User: An exposed loop phenylalanine stands out on my target, a GIY-YIG nuclease family protein from a Candidatus Bathyarchaeota archaeon.

Target: MKGVYVLMISVNRDIRINVGALGKINFDKGLYAYVGSGQNNLEKRIRRHLGKTKRKFWHIDYLLDSNHVRVVKFFQKDAEKPAECGIAERISLKGMPVDGFGSSDCKCKSHLFKIKDYQFFREFMQEST

Starting 84-residue minibinder: NFSEEEREEVREEFRRARRRFMRRLRRLRREWKRRGLSPEEILRKAEKLAYRFMREFDDEDVPDDDIDEFMEAFDEFMRRVRRQ

The two are predicted to dock like this:
């Protein structure tokens, strides 16, 4: 199944972690939104993010490896690949970007944003149950 | 679902592309070192290329074992850059 997703990520205290080639990144306590896509198997991609023991390759893998970080919810939508950056741009109007996160291979400035709440996504995405 | 033949073609394509990518990456690392780029700069450039490589296979059903093998090879490459 092909689509885009947004992970709702809770960081329960201020942390500083190494994120691949980005180096050490500070994350303030709060709620974050991460945008990704799955071209062949969206559900498998999401399950990989939720797994505890995995090889760290994508930037998100480094963040989710922290004991102070958890995925609290996710949203998804059937969509073509270009929608990933489109959703990132929409979120950028309401959230604070983590520069360069998850966007090494695209024109977007970031795919991870600090946000205040996730009500915005209910307007156009399917909420996880 | 893909046929067994289609899956084998994807696996072979990925393995060939992986070998080419890793050879290219090692050549680029030597060149970047020679030009005086810092380990941090080399890591960023290599990561961008590796992300692009994996994204080229987003439409393909590459077996998990082959993906894991690539990620292990890339992780080893990144560790070596960090140690220089």
């Amino acid at each position: 199944m092909k689509g885009v997703y947004v992970l709702m990520i809770s960081v329960n205290r201020d942390i500083r972690i190494n994120v691949g080639a980005l180096g050490k990144i500070n994350f303030d306590k709060g709620l974050y939104a991460y945008v990704g896509s799955g071209q062949n198997n969206l559900e498998k991609r999401i399950r990989r993010h939720l797994g505890k023991t995995k090889r760290k390759f994508w930037h998100i893998d480094y963040l989710l490896d922290s004991n102070h970080v958890r995925v609290v919810k996710f949203f998804q939508k059937d969509a073509e690949k270009p929608a990933e950056c489109g959703i990132a741009e929409r979120i950028s109007l309401k959230g604070m970007p983590v520069d360069g996160f998850g966007s090494s291979d695209c024109k977007c400035k970031s795919h991870l944003f600090k946000i205040k709440d996730y009500q915005f996504f209910r307007e156009f995405m399917q909420e996880s149950t | 679902n893909f046929s067994e033949e289609e899956r084998e073609e994807v696996r072979e394509e990925f393995r060939r592309a992986r070998r080419r990518f890793m050879r290219r990456l090692r050549r680029l690392r030597r060149e970047w070192k020679r030009r005086g780029l810092s380990p941090e700069e080399i890591l960023r450039k290599a990561e961008k290329l590796a992300y692009r490589f994996m994204r080229e296979f987003d439409d393909e059903d590459v077996p998990d074992d082959d993906i894991d093998e690539f990620m292990e090879a890339f992780d080893e490459f990144m560790r070596r850059v960090r140690r220089q």

How do they meet?

Advisor: The binder's second and third helices surround that residue, the target's Phe57, while binder acids face nearby lysines and arginines. Every structure and binding effect here is computed, not measured.

User: In the binder, Arg44 rests on target Ala21, Asp68 grazes target Arg55, and Met71 lies against target Arg55 and Phe57. Does R44G/D68Y/M71F sacrifice binding strength?

Advisor: Yes, predicted strength falls sharply. No reliable pose emerges, so the cause is unclear, and the starting design remains the running best.

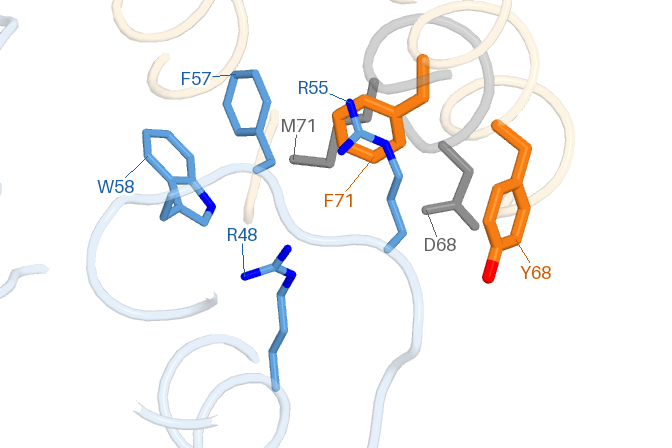
M71F and D68Y near target Arg55 and Phe57, with old side chains gray, new ones orange and target residues blue. Dashes in these pictures mark polar contacts in a single prediction; some don't hold up in repeat predictions, and the text doesn't count them.

User: Binder Lys48 brushes target Ser104. I'd welcome your opinion on whether K48R/M71I pushes affinity up or down.

Advisor: Up, in the prediction, making this the running best. Binder Arg48 hydrogen-bonds to Ser104's backbone, while Ile71 keeps methionine's partners. Arginine's broad hydrogen-bonding tip may help, though neither mutation is tested alone.

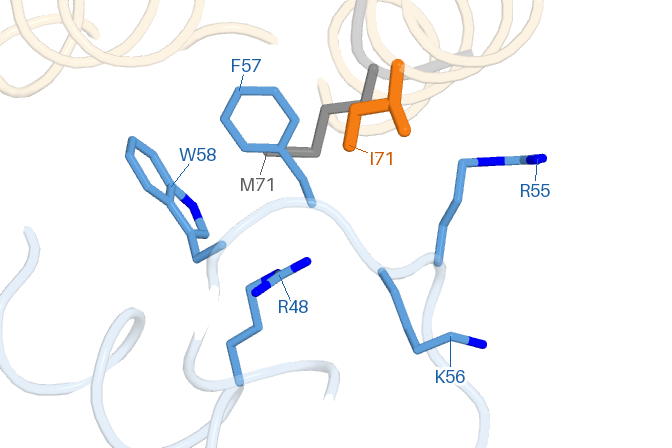
M71I beside target Arg55, Phe57 and Trp58.

User: Binder Phe70 and Phe74 both press against target Phe57. Does F70I/F74L strengthen or weaken the complex?

Advisor: It is predicted to weaken it greatly. Leu74 still reaches Phe57, but Ile70 has no lasting target contact. Smaller aliphatic side chains probably enclose the ring less well.

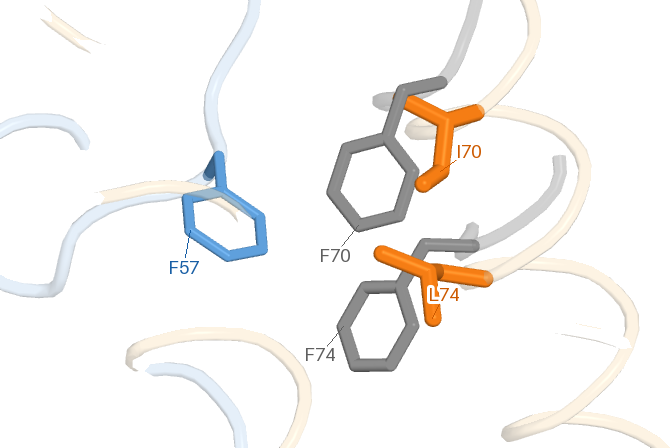
F74L and F70I around target Phe57.

User: Binder Glu47 touches and hydrogen-bonds to target His59 and Ala21's backbone. Binder Leu43 and Arg82 skim target Ala21 and Gly20, respectively. Does L43K/E47K/R82K cost binding strength?

Advisor: Yes, the expected loss is large, with no dependable pose. Lysine cannot accept hydrogen bonds as glutamate does, which makes E47K a plausible culprit.

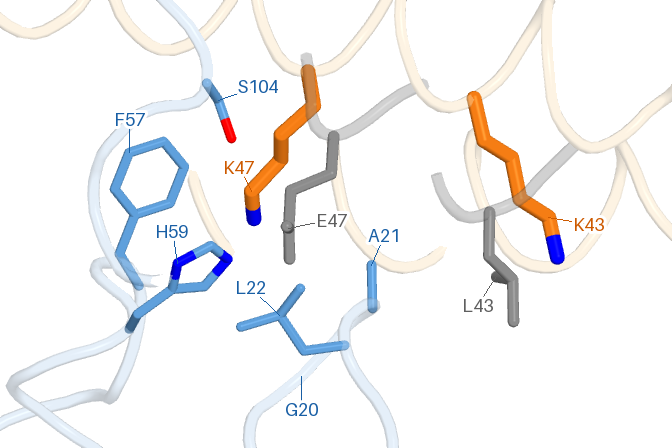
E47K and L43K near target Ala21 and His59.

User: Binder Ala50 touches target Phe57. Binder Tyr51 contacts target Phe57, Trp58, His59, Ser104 and Asp105, and hydrogen-bonds to His59's backbone. Would A50I/Y51M push affinity up or down?

Advisor: Far down, as modelled. Ile50 still meets Phe57, but Met51 loses the hydrogen bond, Ser104 and Asp105. Position 51 may need a polar ring, and isoleucine may crowd position 50.

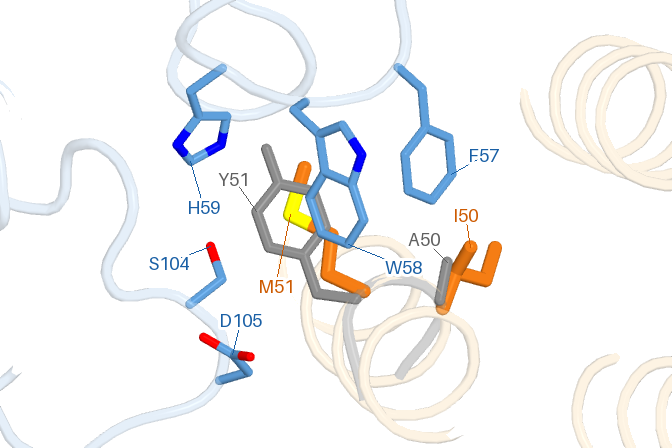
Y51M and A50I beside target Phe57, Trp58 and His59.

User: Binder Leu43 only skims target Ala21, and binder Asp75 grazes target Lys56. Does L43D/D75Y strengthen or weaken the complex?

Advisor: The computed complex is much weaker. Yet Tyr75 gains hydrogen bonds to target Tyr62 and Lys56's backbone, and Asp43 still skims Ala21. The contacts don't explain the loss.

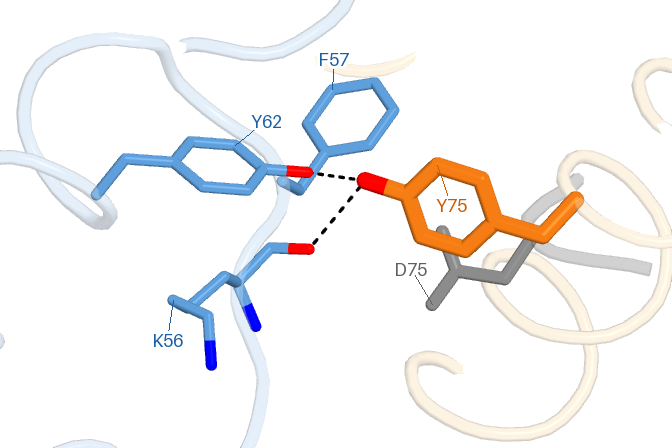
D75Y near target Lys56, Phe57 and Tyr62.

User: Binder Glu60 and Asp65 have no lasting target contacts. Together with another change at Asp75, does E60K/D65E/D75N sacrifice strength?

Advisor: No, predicted strength improves, and this becomes the running best. Asn75 hydrogen-bonds to target Lys56's backbone, Lys60 brushes target Asn40, and Glu65 stays free. Binder Asp58 and Val62 gain backbone hydrogen bonds with target Asn40 and Lys44, respectively. Tyr75 also bonds to Lys56, so a better-seated binder loop may matter more than that bond.

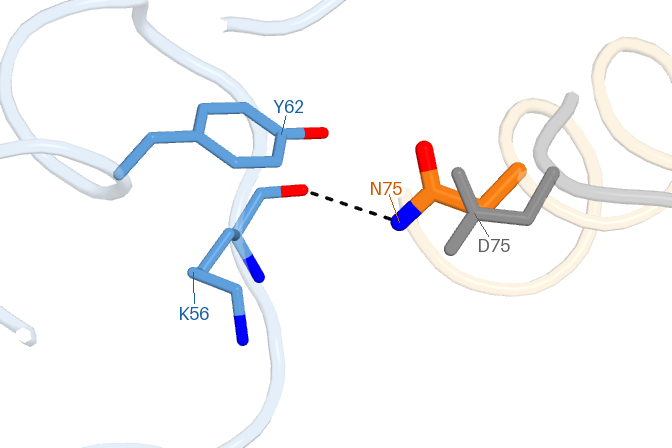
D75N near target Lys56 and Tyr62.

User: Binder Glu47 now also hydrogen-bonds to target Ser104, and Ala50 still touches target Phe57. What is your opinion: does E47Q/A50V send affinity up or down?

Advisor: Steeply down, by prediction. Val50 keeps Phe57, but Gln47 merely rests on target Ala21, its hydrogen bonds gone. The charged carboxylate seems important, although valine's bulk may contribute.

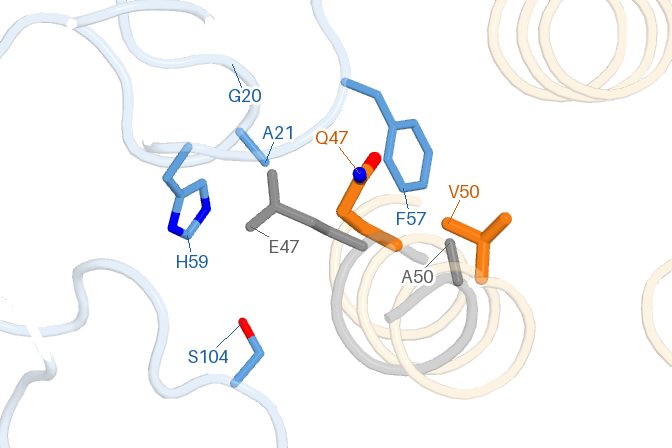
E47Q and A50V near target Ala21, Phe57 and His59.

User: Binder Leu43, Ala50 and Lys60 lie by target Ala21, Phe57 and Asn40, respectively. Does L43K/A50S/K60Y strengthen or weaken the complex?

Advisor: It weakens the modelled complex. Each keeps its neighbor, though binder Arg82 loses a hydrogen bond to target Gly20's backbone. Serine's hydroxyl may suit Phe57 less than alanine's methyl does.

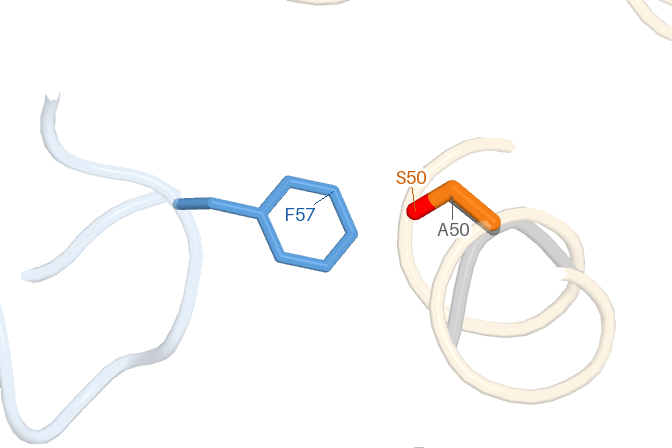
A50S beside target Phe57.

User: Binder Met78 grazes target Ala21, which Glu47 bonds to along with His59 and Ser104. Does E47M/M78L give up binding strength?

Advisor: Yes, a great deal in the prediction, and no credible pose remains. Methionine offers length but no carboxylate, so it probably cannot sustain those hydrogen bonds.

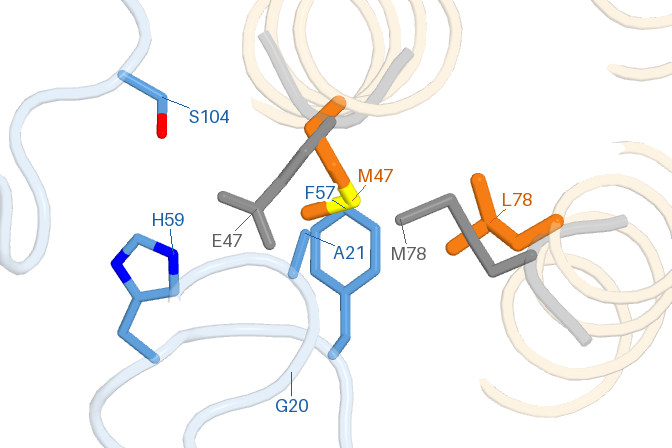
E47M and M78L near target Ala21 and His59.

User: Binder Arg44 now rests on target Leu22, and binder Arg52 brushes target Asp105. Do you expect R44L/R52Q to raise or lower affinity?

Advisor: Neither, it seems: predicted affinity is about the same, and the running best stands. Binder Leu44 and Leu43 settle against target Ala21, while Gln52 loses touch with the target. Neither arginine's charge appears essential.

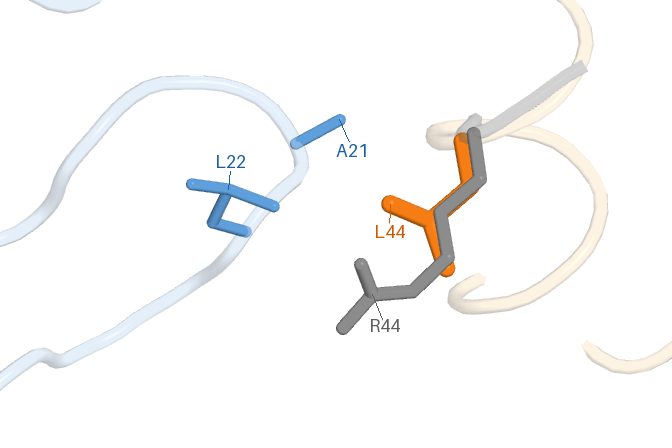
R44L beside target Ala21 and Leu22.

User: Binder Asp59 skims target Gln39 and Asn40, and binder Ile71 lies against target Arg55 and Phe57. Does D59N/I71W strengthen or weaken the complex?

Advisor: It is computed to weaken it substantially. Asn59 keeps the same light contacts, while Trp71 holds Phe57 and trades target Arg55 for Trp58. The indole may be too bulky, or the lost negative charge may matter near this basic surface.

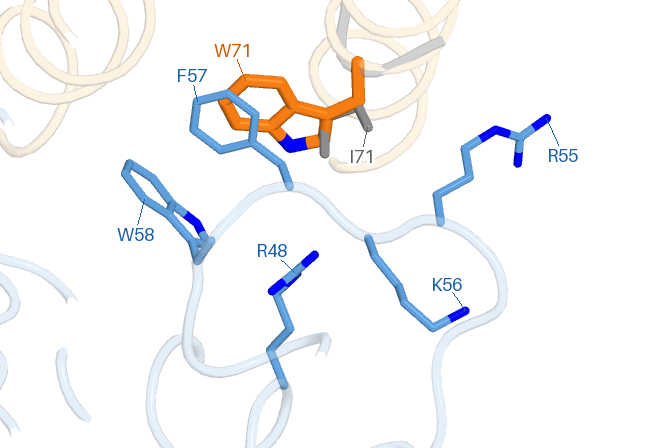
I71W among target Arg55, Phe57 and Trp58.

User: Binder Glu47 bonds to target Ala21, His59 and Ser104, and binder Phe70 flanks target Phe57. Does E47M/F70L sacrifice strength?

Advisor: Yes, predicted binding drops heavily, without a trustworthy pose. Removing both the carboxylate and a ring probably undermines two anchors, though their shares can't be separated.

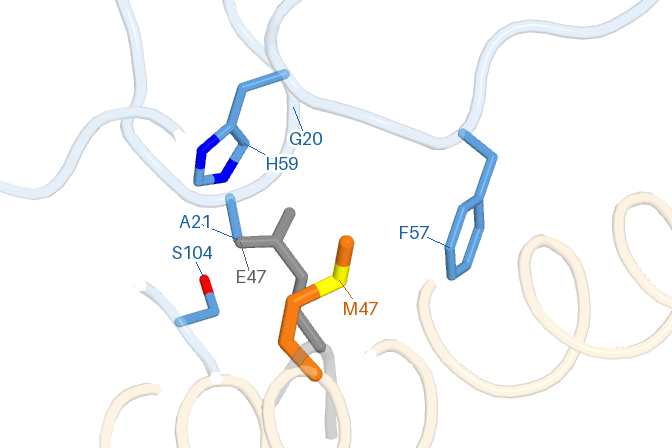
E47M near target Ala21, His59 and Ser104.

User: Binder Asp58 forms salt bridges with target Arg45 and Lys81, touches Gln39 and bonds backbone to backbone with Asn40. Binder Lys60 brushes Asn40, and Ile71 meets target Arg55 and Phe57. Would D58L/K60S/I71Q move affinity up or down?

Advisor: Far down, the prediction says. Leu58 touches only target Trp58, Ser60 has no steady partner, and Gln71 keeps just Phe57. Binder Asp61 and Val62 also release target Lys44, suggesting that the loop slips without its charged anchor.

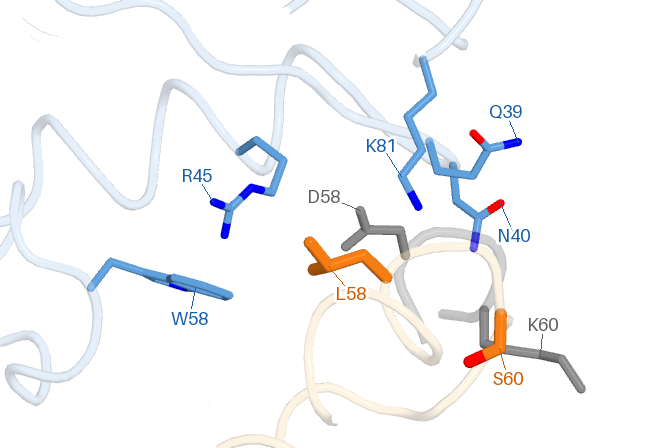
D58L and K60S near target Asn40, Arg45, Trp58 and Lys81.

User: Binder Glu47 and Tyr51 both hydrogen-bond to target His59, and binder Phe74 presses on target Phe57. Does E47Y/Y51L/F74R strengthen or weaken the complex?

Advisor: It is expected to weaken it severely, and no convincing pose is found. Altering both of those His59 partners while placing a charge beside Phe57 probably disrupts the core.

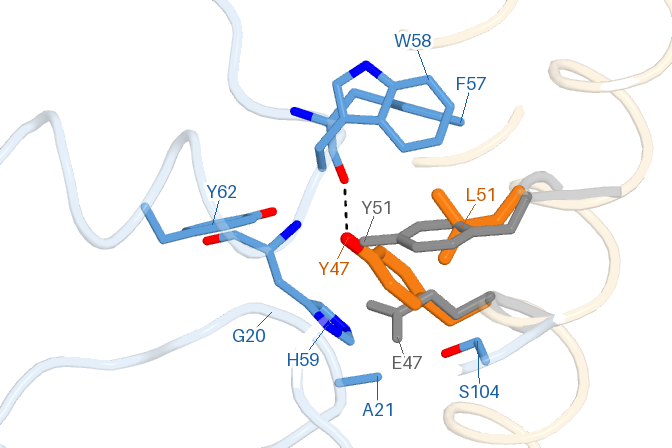
E47Y and Y51L near target Phe57, His59 and Ser104.

User: Binder Tyr51 spans target Phe57, Trp58, His59, Ser104 and Asp105, and binder Glu72 forms a salt bridge with target Arg55. Does Y51H/E72D sacrifice strength?

Advisor: No, predicted strength improves, giving a new running best. His51 stays against Phe57, Trp58 and His59, now hydrogen-bonding to Phe57's backbone and Ser104, which binder Glu47 releases. Asp72 keeps the bridge and nestles against target Arg55, which also pairs with binder Asp68. Histidine may preserve the polar ring that methionine and leucine lack, but the shorter acid could share the credit.

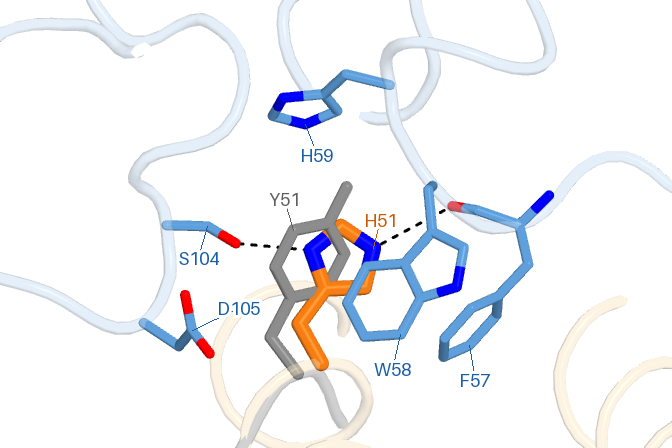
Y51H among target Phe57, Trp58, His59 and Ser104.

User: Which design is best overall?

Advisor: That one, carrying K48R/Y51H/E60K/D65E/M71I/E72D/D75N. It is predicted to bind far better than the start, with a confidently modelled interface.

Its sequence: NFSEEEREEVREEFRRARRRFMRRLRRLRREWKRRGLSPEEILRKAERLAHRFMREFDDKDVPDEDIDEFIDAFNEFMRRVRRQ

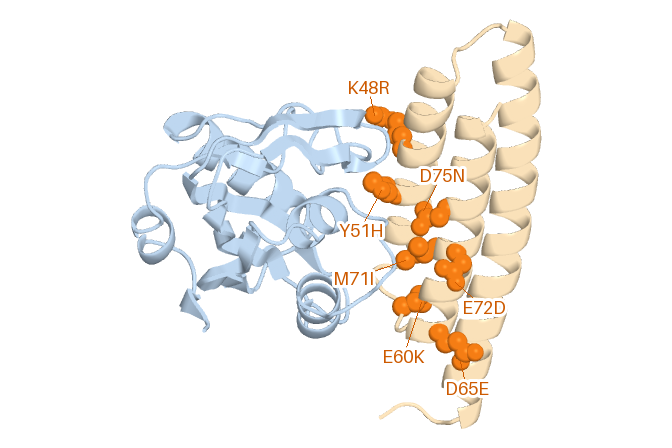
The whole final complex, with the target pale blue, the binder pale orange and side chains that differ from the start as orange spheres.

User: What does this target want from a binder?

Advisor: The predictions favor a snug hydrophobic pocket for target Phe57, built from binder Ala50, Met54, Phe70, Ile71 and Phe74. Beside it, they favor glutamate at binder position 47 for target Ala21 and His59, a polar ring such as histidine at 51, and arginine at 48 for target Ser104.

Around that core, they favor complementary charge: binder Asp58 for target Arg45, Asp61 and Asp64 for target Lys44, Asp68 and Asp72 for target Arg55, and binder Arg55 for target Glu84 and Asp105. Binder Asn75 adds a bond to target Lys56's backbone, while positions 44 and 52 seem tolerant.

The predictions argue against replacing Glu47 or Asp58, enlarging Ala50, losing the rings at 51, 70 or 74, and putting a bulky aromatic at 71. Because the mutations come in groups, these remain inferences about individual positions.